# Fitting a nanobody to an aminoglycoside phosphotransferase

A protein surface that mixes acids with aromatic rings asks two things of a binder. Carboxylates need polar partners to replace the water they give up, while rings favor close, nonpolar packing. This site on an aminoglycoside phosphotransferase from Pseudomonadota has both, spread over helix, strand and loop.

Target sequence: MAEWPRGWWPIENLDHRRAFREELEAEVGAGHLLKGMALDAIARRDGSDDYLFAAEDGRVAEVRLTFGNHPERPPWPEAVLYESLEAWRRSRRGDMQN

Starting nanobody: QVQLQESGGGLVQAGGSLRLSCAASGTTSSIKLRGWYRQAPGKEREFVAAILRNGNTLYADSVKGRFTISRDNAKNTVYLQMNSLKPEDTAVYYCAVGFIGGFRPSDIDYWGQGTQVTVSS

Folding the sequences together gives this model.
């Protein structure tokens, strides 16, 4: 039984998690919703640049990374912050497997 | 449309080194990921290494510490330096580019024709 919504896969390789954390940090500029948050990449959506990041306080952010070679101007990278992993899973209820 | 040309494959003894090159031409401004994949006989094509537009690198666990991906942006070329080669590294190696930052084979938009690497014991 899969824990993740359809099309989402965990990122378990620690170097891969570091690389995507560093990508997020490079994209987040002054004024961005996520600026100053310590976040770790925990999952990625197949066929897209959508990533799920987790904070130590239990919040998660779904982010569409741009993979630009520069800091982005807000609101890019587009992000939605959820109060918890479970809240994010509820927003994906249509994609959850039975 | 992107065209990819690999070079540098060959036969090498275990413990040896090879350097693969992949030159890209055509419409390259949308490329977010450049990488190397390999396919041994009877196996699925698997991720080896990738470099993202900002220079960050990704490696499969099986090659980390032995292989190094790098690039020369002026030449639109990526390289794979393969050190400490083992017989299990024997495969056809494919250059790849993607227009998204994902590195699973299904995320890749263009593939090279492949270059054979054979590591003898």
């Amino acid at each position: 039984m899969a824990e993740w919504p359809r099309g989402w896969w965990p990122i378990e390789n620690l170097d891969h998690r570091r690389a995507f954390r560093e990508e997020l940090e490079a994209e987040v500029g002054a004024g961005h919703l996520l600026k100053g948050m310590a976040l770790d990449a925990i999952a990625r959506r197949d066929g897209s640049d959508d990533y799920l990041f987790a904070a130590e306080d239990g919040r998660v952010a779904e982010v569409r990374l741009t993979f630009g070679n520069h800091p982005e101007r807000p609101p890019w990278p587009e992000a939605v912050l959820y109060e918890s992993l479970e809240a994010w899973r509820r927003s994906r209820r249509g994609d959850m497997q039975n | 449309q992107v065209q990819l040309q690999e070079s540098g494959g060959g036969l090498v003894q275990a413990g040896g080194s090879l350097r693969l090159s992949c030159a890209a031409s055509g419409t390259t401004s949308s490329i977010k990921l450049r990488g190397w994949y390999r396919q041994a006989p009877g196996k699925e094509r698997e991720f080896v290494a990738a470099i993202l537009r900002n220079g960050n690198t990704l490696y499969a666990d099986s090659v980390k510490g032995r292989f190094t991906i790098s690039r020369d942006n002026a030449k639109n070329t990526v390289y794979l330096q393969m050190n400490s080669l083992k017989p299990e590294d024997t495969a056809v190696y494919y250059c790849a580019v993607g227009f998204i930052g994902g590195f699973r084979p299904s995320d890749i938009d263009y593939w090279g024709q492949g270059t054979q690497v054979t590591v003898s014991s």

Every structure and outcome here is a model's prediction, and none has been checked by experiment. Residues are numbered sequentially along each chain, without an antibody numbering scheme.

At the start, the nanobody's CDR2 loop lay against the target's helix around His16 and Phe20 and its loop around Phe67. CDR3 covered the target's Trp9, Arg44 and the loop from Asp46 to Asp49. Each trial made substitutions in the best nanobody so far, called the reference.

## Trial 1: Leu58Ile and Tyr59Arg

This CDR2 pair scored below the reference. Leu58 had packed against the target's His16 and Phe20, while the Tyr59 backbone hydrogen-bonded to His16. The variant had no reliable placement, so its contacts could not explain the drop.

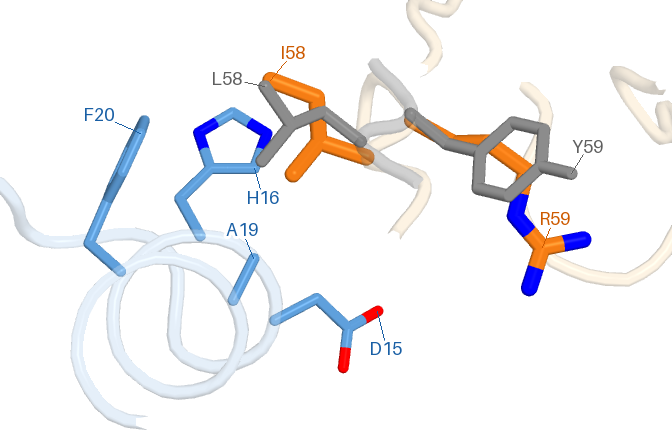
Leu58Ile and Tyr59Arg near target His16 and Phe20, with old side chains gray, new ones orange and target residues blue. Dashes in these pictures mark polar contacts in a single prediction; the text follows the consensus of the predictions, so the two can differ.

## Trial 2: Gly101Leu, Gly102Tyr and Asp107Asn

These CDR3 substitutions scored far below the reference, and the model could not dock the variant convincingly. Gly101 had made a backbone hydrogen bond to target Asp49, and Asp107 a salt bridge with target Arg44. Replacing two glycines may have crowded the loop, but asparagine also removed that bridge's negative charge.

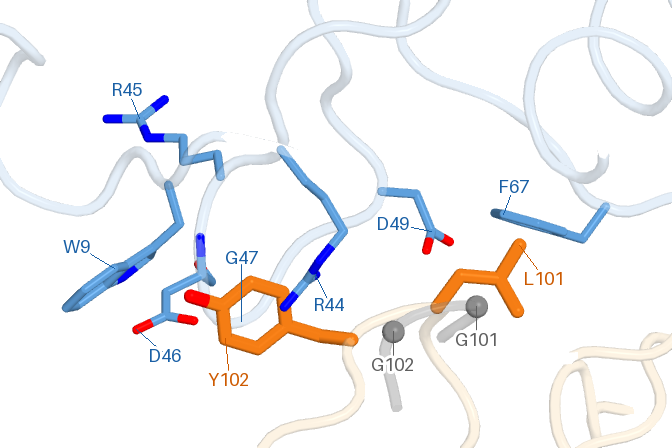
Gly101Leu and Gly102Tyr laid onto the earlier pose, near target Arg44 and Asp49.

## Trial 3: Ser29Phe, Ile100Gly and Asp107Glu

The trio fell far below the reference, with no settled pose. Ser29 in CDR1 had lacked a steady contact, whereas Ile100 in CDR3 had rested on the target's Gly47, Ser48 and Asp49. Glycine has no side chain to offer there, though glutamate's extra length at 107 could also have mattered.

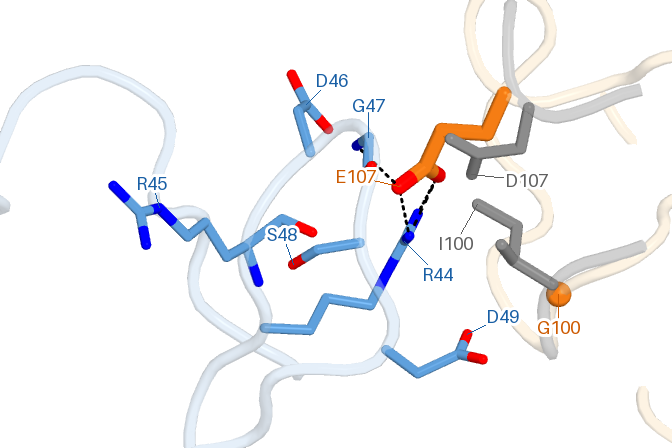
Asp107Glu and Ile100Gly beside the target's Arg44 to Asp49.

## Trial 4: Asn54Gly

Asn54Gly, in CDR2, scored above the reference and was kept. Asparagine had hydrogen-bonded to target Glu23 and packed on Asn69, while glycine only brushed Phe67 and Asn69. The nanobody's Lys32 and Arg53 also lost contacts, so the contacts do not explain the gain. Perhaps the loop prefers a backbone shape that glycine adopts easily.

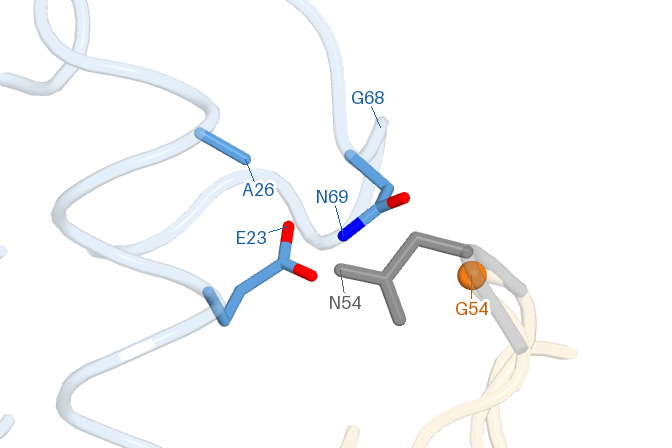
Asn54Gly near target Glu23 and Asn69.

## Trial 5: Leu52Val and Asn56Tyr

Together, these CDR2 changes scored far below the reference. Leu52 had leaned on target Phe67, and Asn56 on Ala19. Valine may have been too short, or tyrosine too bulky, but the variant's position was too uncertain to tell.

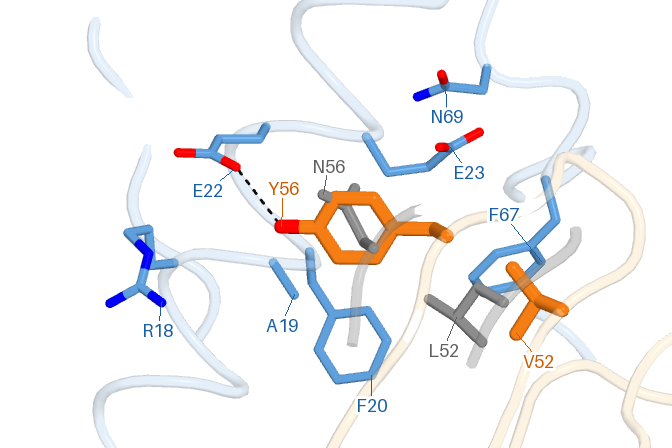
Asn56Tyr and Leu52Val near target Ala19 and Phe67.

## Trial 6: Asn56Arg and Arg104Tyr

This pair scored above the reference and replaced it. Arg56 kept asparagine's packing on target Ala19, formed salt bridges with Glu22 and Glu23, and hydrogen-bonded to Asn69. A long, positive side chain plausibly suits those neighboring acids.

In CDR3, Tyr104 gave up arginine's salt bridge to target Asp46 but packed on Trp9 and Arg44. The Gly54 backbone also gained hydrogen bonds to target Phe67 and Asn69. Neither substitution can be credited alone.

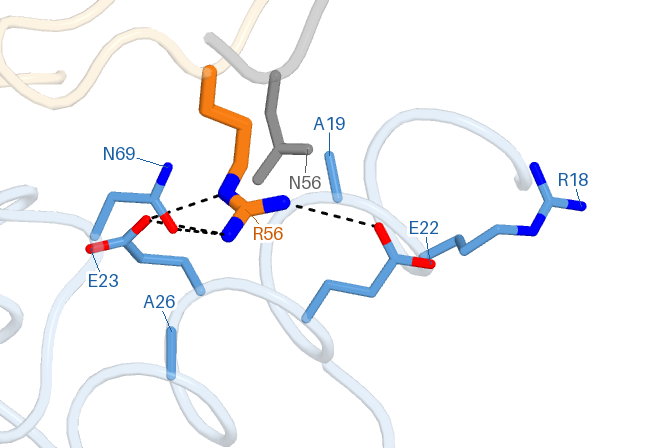
Asn56Arg near target Ala19, Glu22, Glu23 and Asn69.

## Trial 7: Phe103Pro and Asp107Glu

The two CDR3 substitutions landed far below the reference. Phe103 had packed on target His16 and Phe20, but proline merely grazed His16. Glu107 preserved aspartate's links to target Arg44 and Gly47, which makes the missing ring the likelier cause.

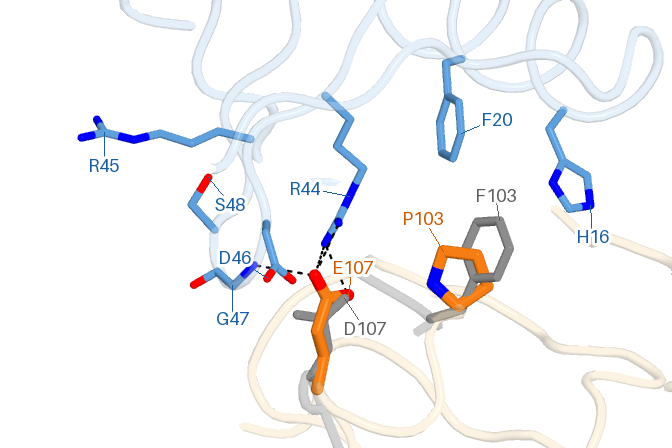
Asp107Glu and Phe103Pro with target His16, Phe20 and Arg44.

## Trial 8: Ile100Pro

On its own, Ile100Pro scored far below the reference. Proline still touched target Gly47 and Ser48 but lost Asp49. The nanobody's Tyr104 picked up target His16 and Phe20, while several CDR2 contacts disappeared. Proline's restricted backbone may have reshaped CDR3 and disturbed the wider fit.

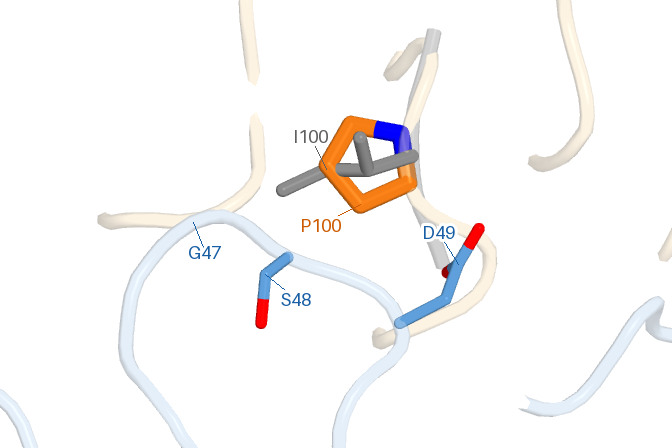
Ile100Pro beside target Gly47, Ser48 and Asp49.

## Trial 9: Gly101Ala, Tyr104Phe and Ile108Asp

This CDR3 variant came in far below the reference, without a trustworthy pose. It altered the glycine bonded to target Asp49, trimmed the hydroxyl from the ring on Trp9, and put a charge at 108, which had no steady contact. The cause remained unresolved.

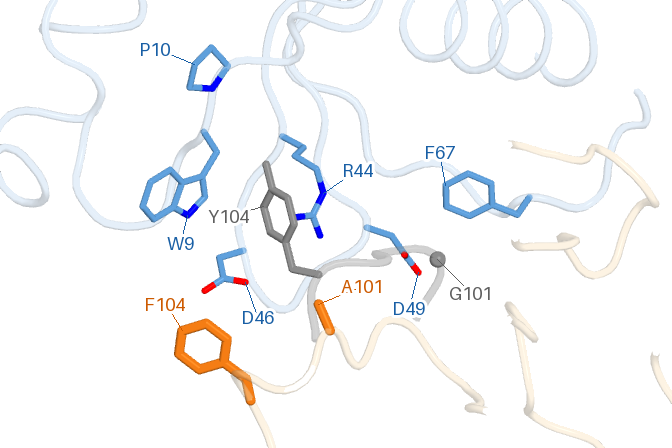
Gly101Ala and Tyr104Phe laid onto the earlier pose, near target Trp9 and Asp49.

## Trial 10: Tyr59Phe, Tyr104Phe and Ser106His

These three scored above the reference, and all were carried forward. Phe59 kept the backbone bond to target His16, and Phe104 still packed on Trp9 and Arg44, so neither contact needed a hydroxyl. In CDR3, Ser106 had hardly reached target Asp46, but histidine packed against it and formed a hydrogen bond. That extra reach may explain the gain, although it was not tested alone.

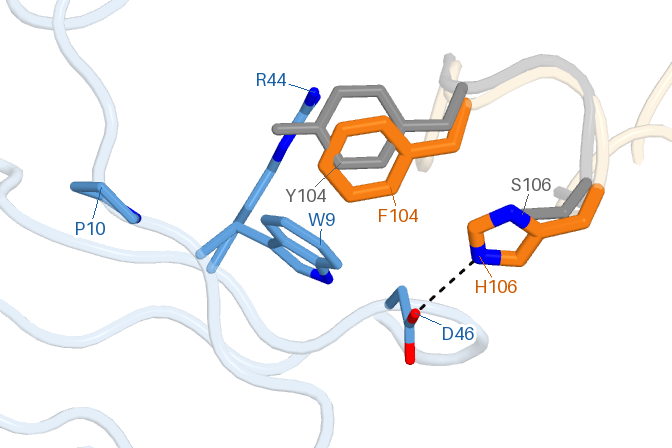
Tyr104Phe and Ser106His near target Trp9, Arg44 and Asp46.

## Trial 11: Ser30Asn, Ile100Pro and Phe104Tyr

The combination scored far below the reference and could not be placed reliably. Ser30 in CDR1 had made no lasting contact, and tyrosine at 104 had been tolerated earlier, leaving Pro100 as the main suspect.

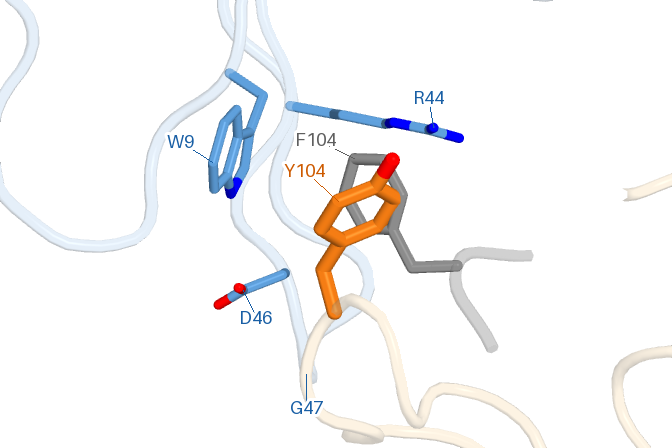
Phe104Tyr laid onto the earlier pose, near target Trp9 and Arg44.

## Trial 12: Gly54Ser, Ile100Gln and Gly101Leu

This set also scored far below the reference, with its docking uncertain. It added side chains to two glycines whose backbones had bonded to the target, and made position 100 polar. Any of these could have upset the fit.

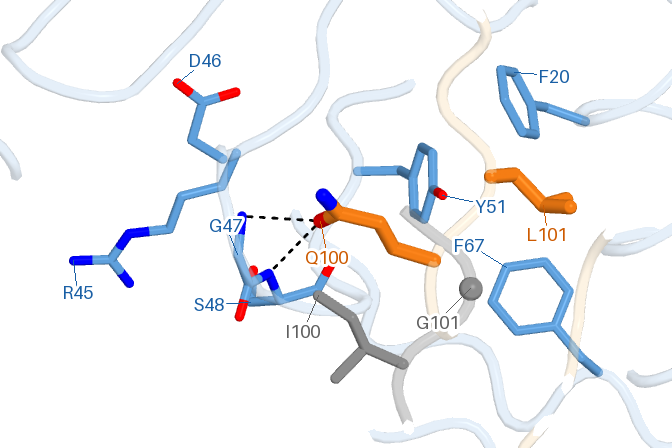
Ile100Gln and Gly101Leu near target Gly47 and Ser48.

## Trial 13: Arg56Asn, Phe104Asn and His106Leu

These substitutions took the design far below the reference. Asn56 touched target Ala19 but lost the salt bridges to Glu22 and Glu23. Asn104 left Trp9, Leu106 let go of Asp46, and the Gly54 backbone bonds vanished. Losses in both CDR2 and CDR3 probably added up.

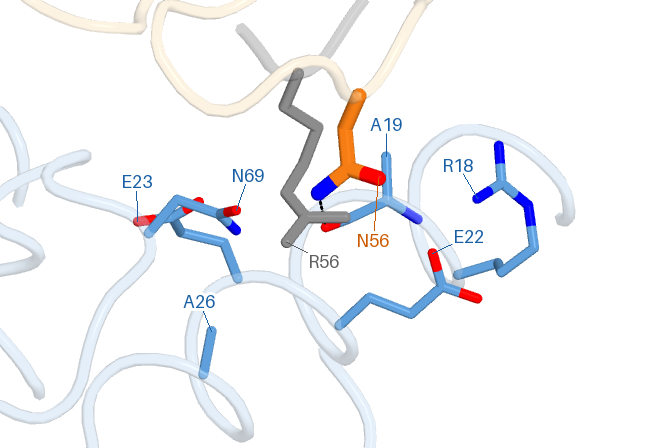
Arg56Asn near target Ala19, Glu22 and Glu23.

## Trial 14: Leu52His, Ile100Met and Gly102Ala

The variant scored far below the reference. His52 still packed on target Phe67, Met100 kept isoleucine's partners, and Ala102 made only glancing contacts around Asp49. The contacts offer no clear explanation, and keeping the same neighbors need not mean fitting them equally well.

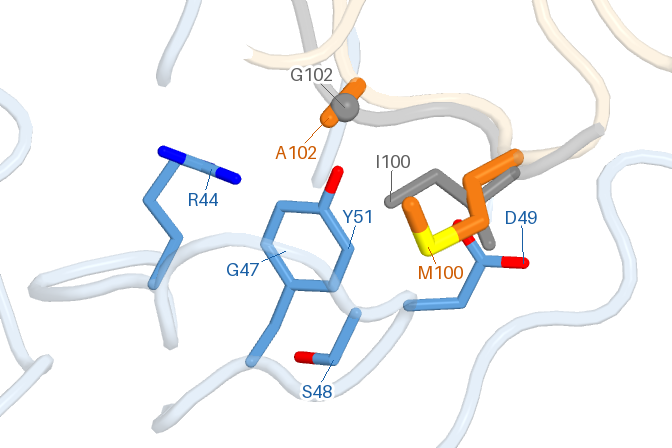
Ile100Met and Gly102Ala near target Gly47 to Asp49 and Tyr51.

## Trial 15: Ile100Pro and Phe104Tyr

This pair finished far below the reference. Pro100 retained only a faint touch on target Asp49, and Tyr104 kept Arg44 but lost Trp9, again suggesting a displaced CDR3.

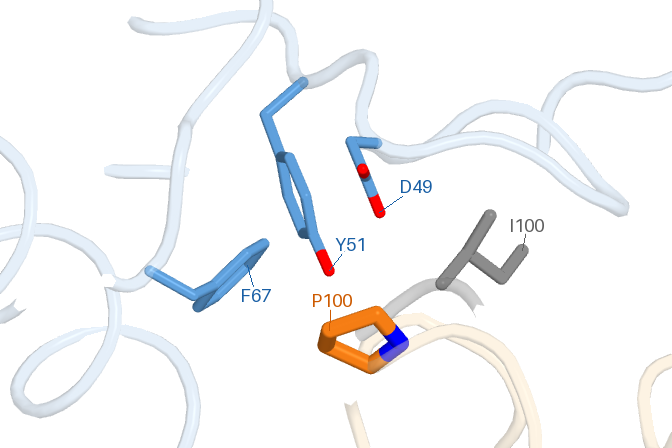
Ile100Pro near target Asp49, Tyr51 and Phe67, with the old binder laid onto the new pose.

## Trial 16: Ile100Pro

Ile100Pro alone scored far below the updated reference. No dependable pose took the place of isoleucine's fit against the target's Gly47 to Asp49. Proline was thus enough to cause a large drop in two backgrounds.

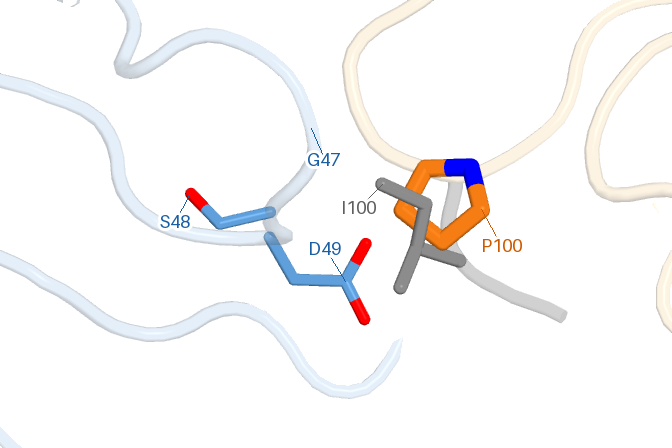
Ile100Pro at target Gly47, Ser48 and Asp49.

## Trial 17: Gly101Ala

Gly101Ala scored below the reference. Alanine kept the backbone bond to target Asp49 and added packing on Phe67, so no lost contact accounts for the result. Even a methyl group may strain this part of CDR3, which would fit the poor showing of the leucine variants.

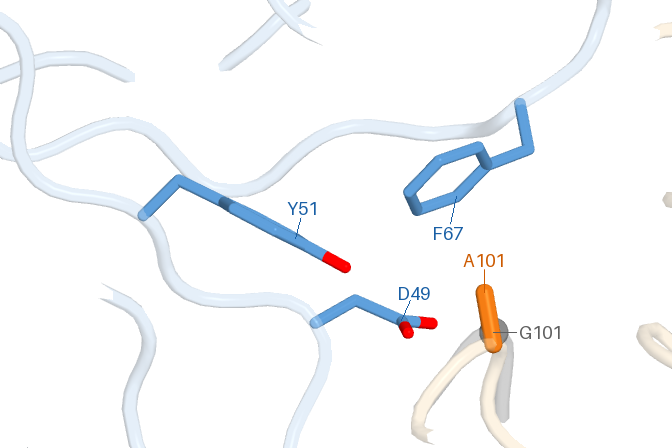
Gly101Ala near target Asp49, Tyr51 and Phe67.

## Trial 18: Ile100Leu, Gly102Ala and Asp107Gly

These CDR3 changes scored far below the reference. Leu100 kept isoleucine's partners, and Ala102 only skimmed the target. Gly107 lost aspartate's hydrogen bond to the target's Gly47 backbone, the clearest loss, though altered loop shape may have contributed.

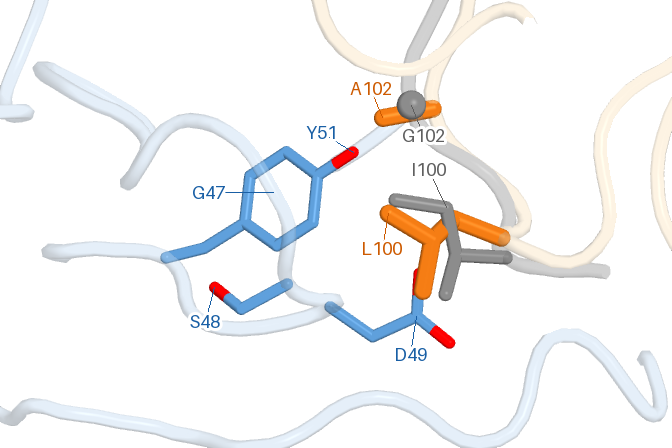
Ile100Leu and Gly102Ala near target Gly47 to Asp49 and Tyr51.

## Trial 19: Gly54Ile, Leu58Gly and Ile100Pro

The three together scored far below the reference and gave no credible pose. Gly54 became bulky, and position 58 lost the side chain that had covered target His16 and Phe20. Because Pro100 was already damaging alone, their own costs are unknown.

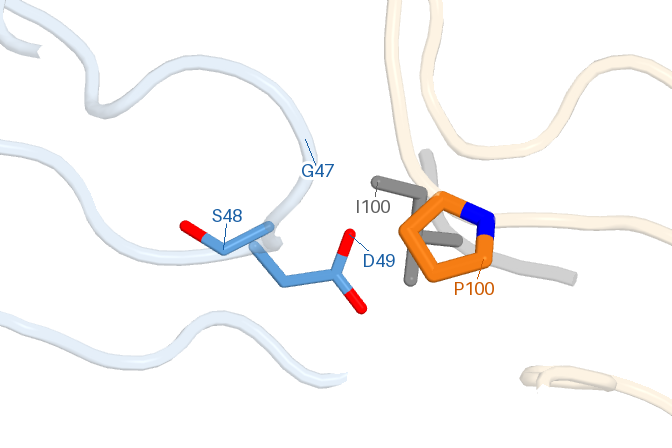
Ile100Pro next to target Gly47, Ser48 and Asp49.

## What this target wants

The best design came from trial 10 and carried Asn54Gly, Asn56Arg, Tyr59Phe, Arg104Phe and Ser106His. It scored far above the start, with moderate confidence in its predicted interface.

Final nanobody: QVQLQESGGGLVQAGGSLRLSCAASGTTSSIKLRGWYRQAPGKEREFVAAILRGGRTLFADSVKGRFTISRDNAKNTVYLQMNSLKPEDTAVYYCAVGFIGGFFPHDIDYWGQGTQVTVSS

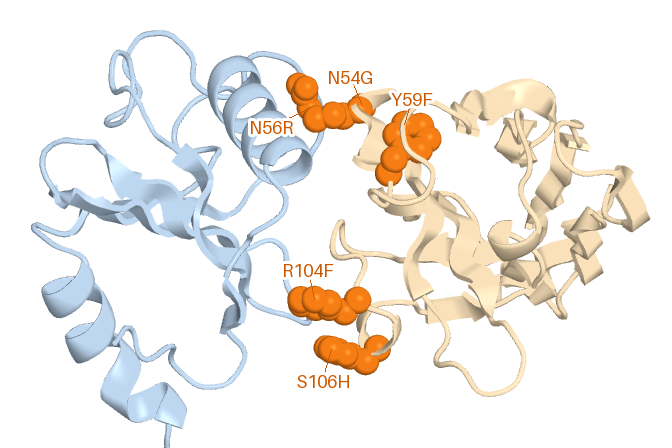
The final complex, with the target pale blue, the binder pale orange and side chains that differ from the start as orange spheres.

The predictions favor positive side chains opposite the target's acids: Arg56 at Glu22 and Glu23, along with the untested Lys32 at Asp49 and framework Lys64 at Asp15. They favor hydrogen-bonding side chains at His106 and Asp107, facing target Asp46 and Gly47.

Nonpolar side chains carry the packing in the model: Leu52 on target Phe67, Leu58 and Phe103 on His16 and Phe20, an aromatic ring at 104 on Trp9 and Arg44, and Ile100 on Gly47 to Asp49. Glycine is preferred at 54 and 101, where the backbone makes the bonds.

The clearest things to avoid are proline at 100 and added bulk at 101. Variants that changed Gly102, removed the Phe103 ring or put other residues at 100 also scored far lower, but always alongside other substitutions, so those cautions are less certain.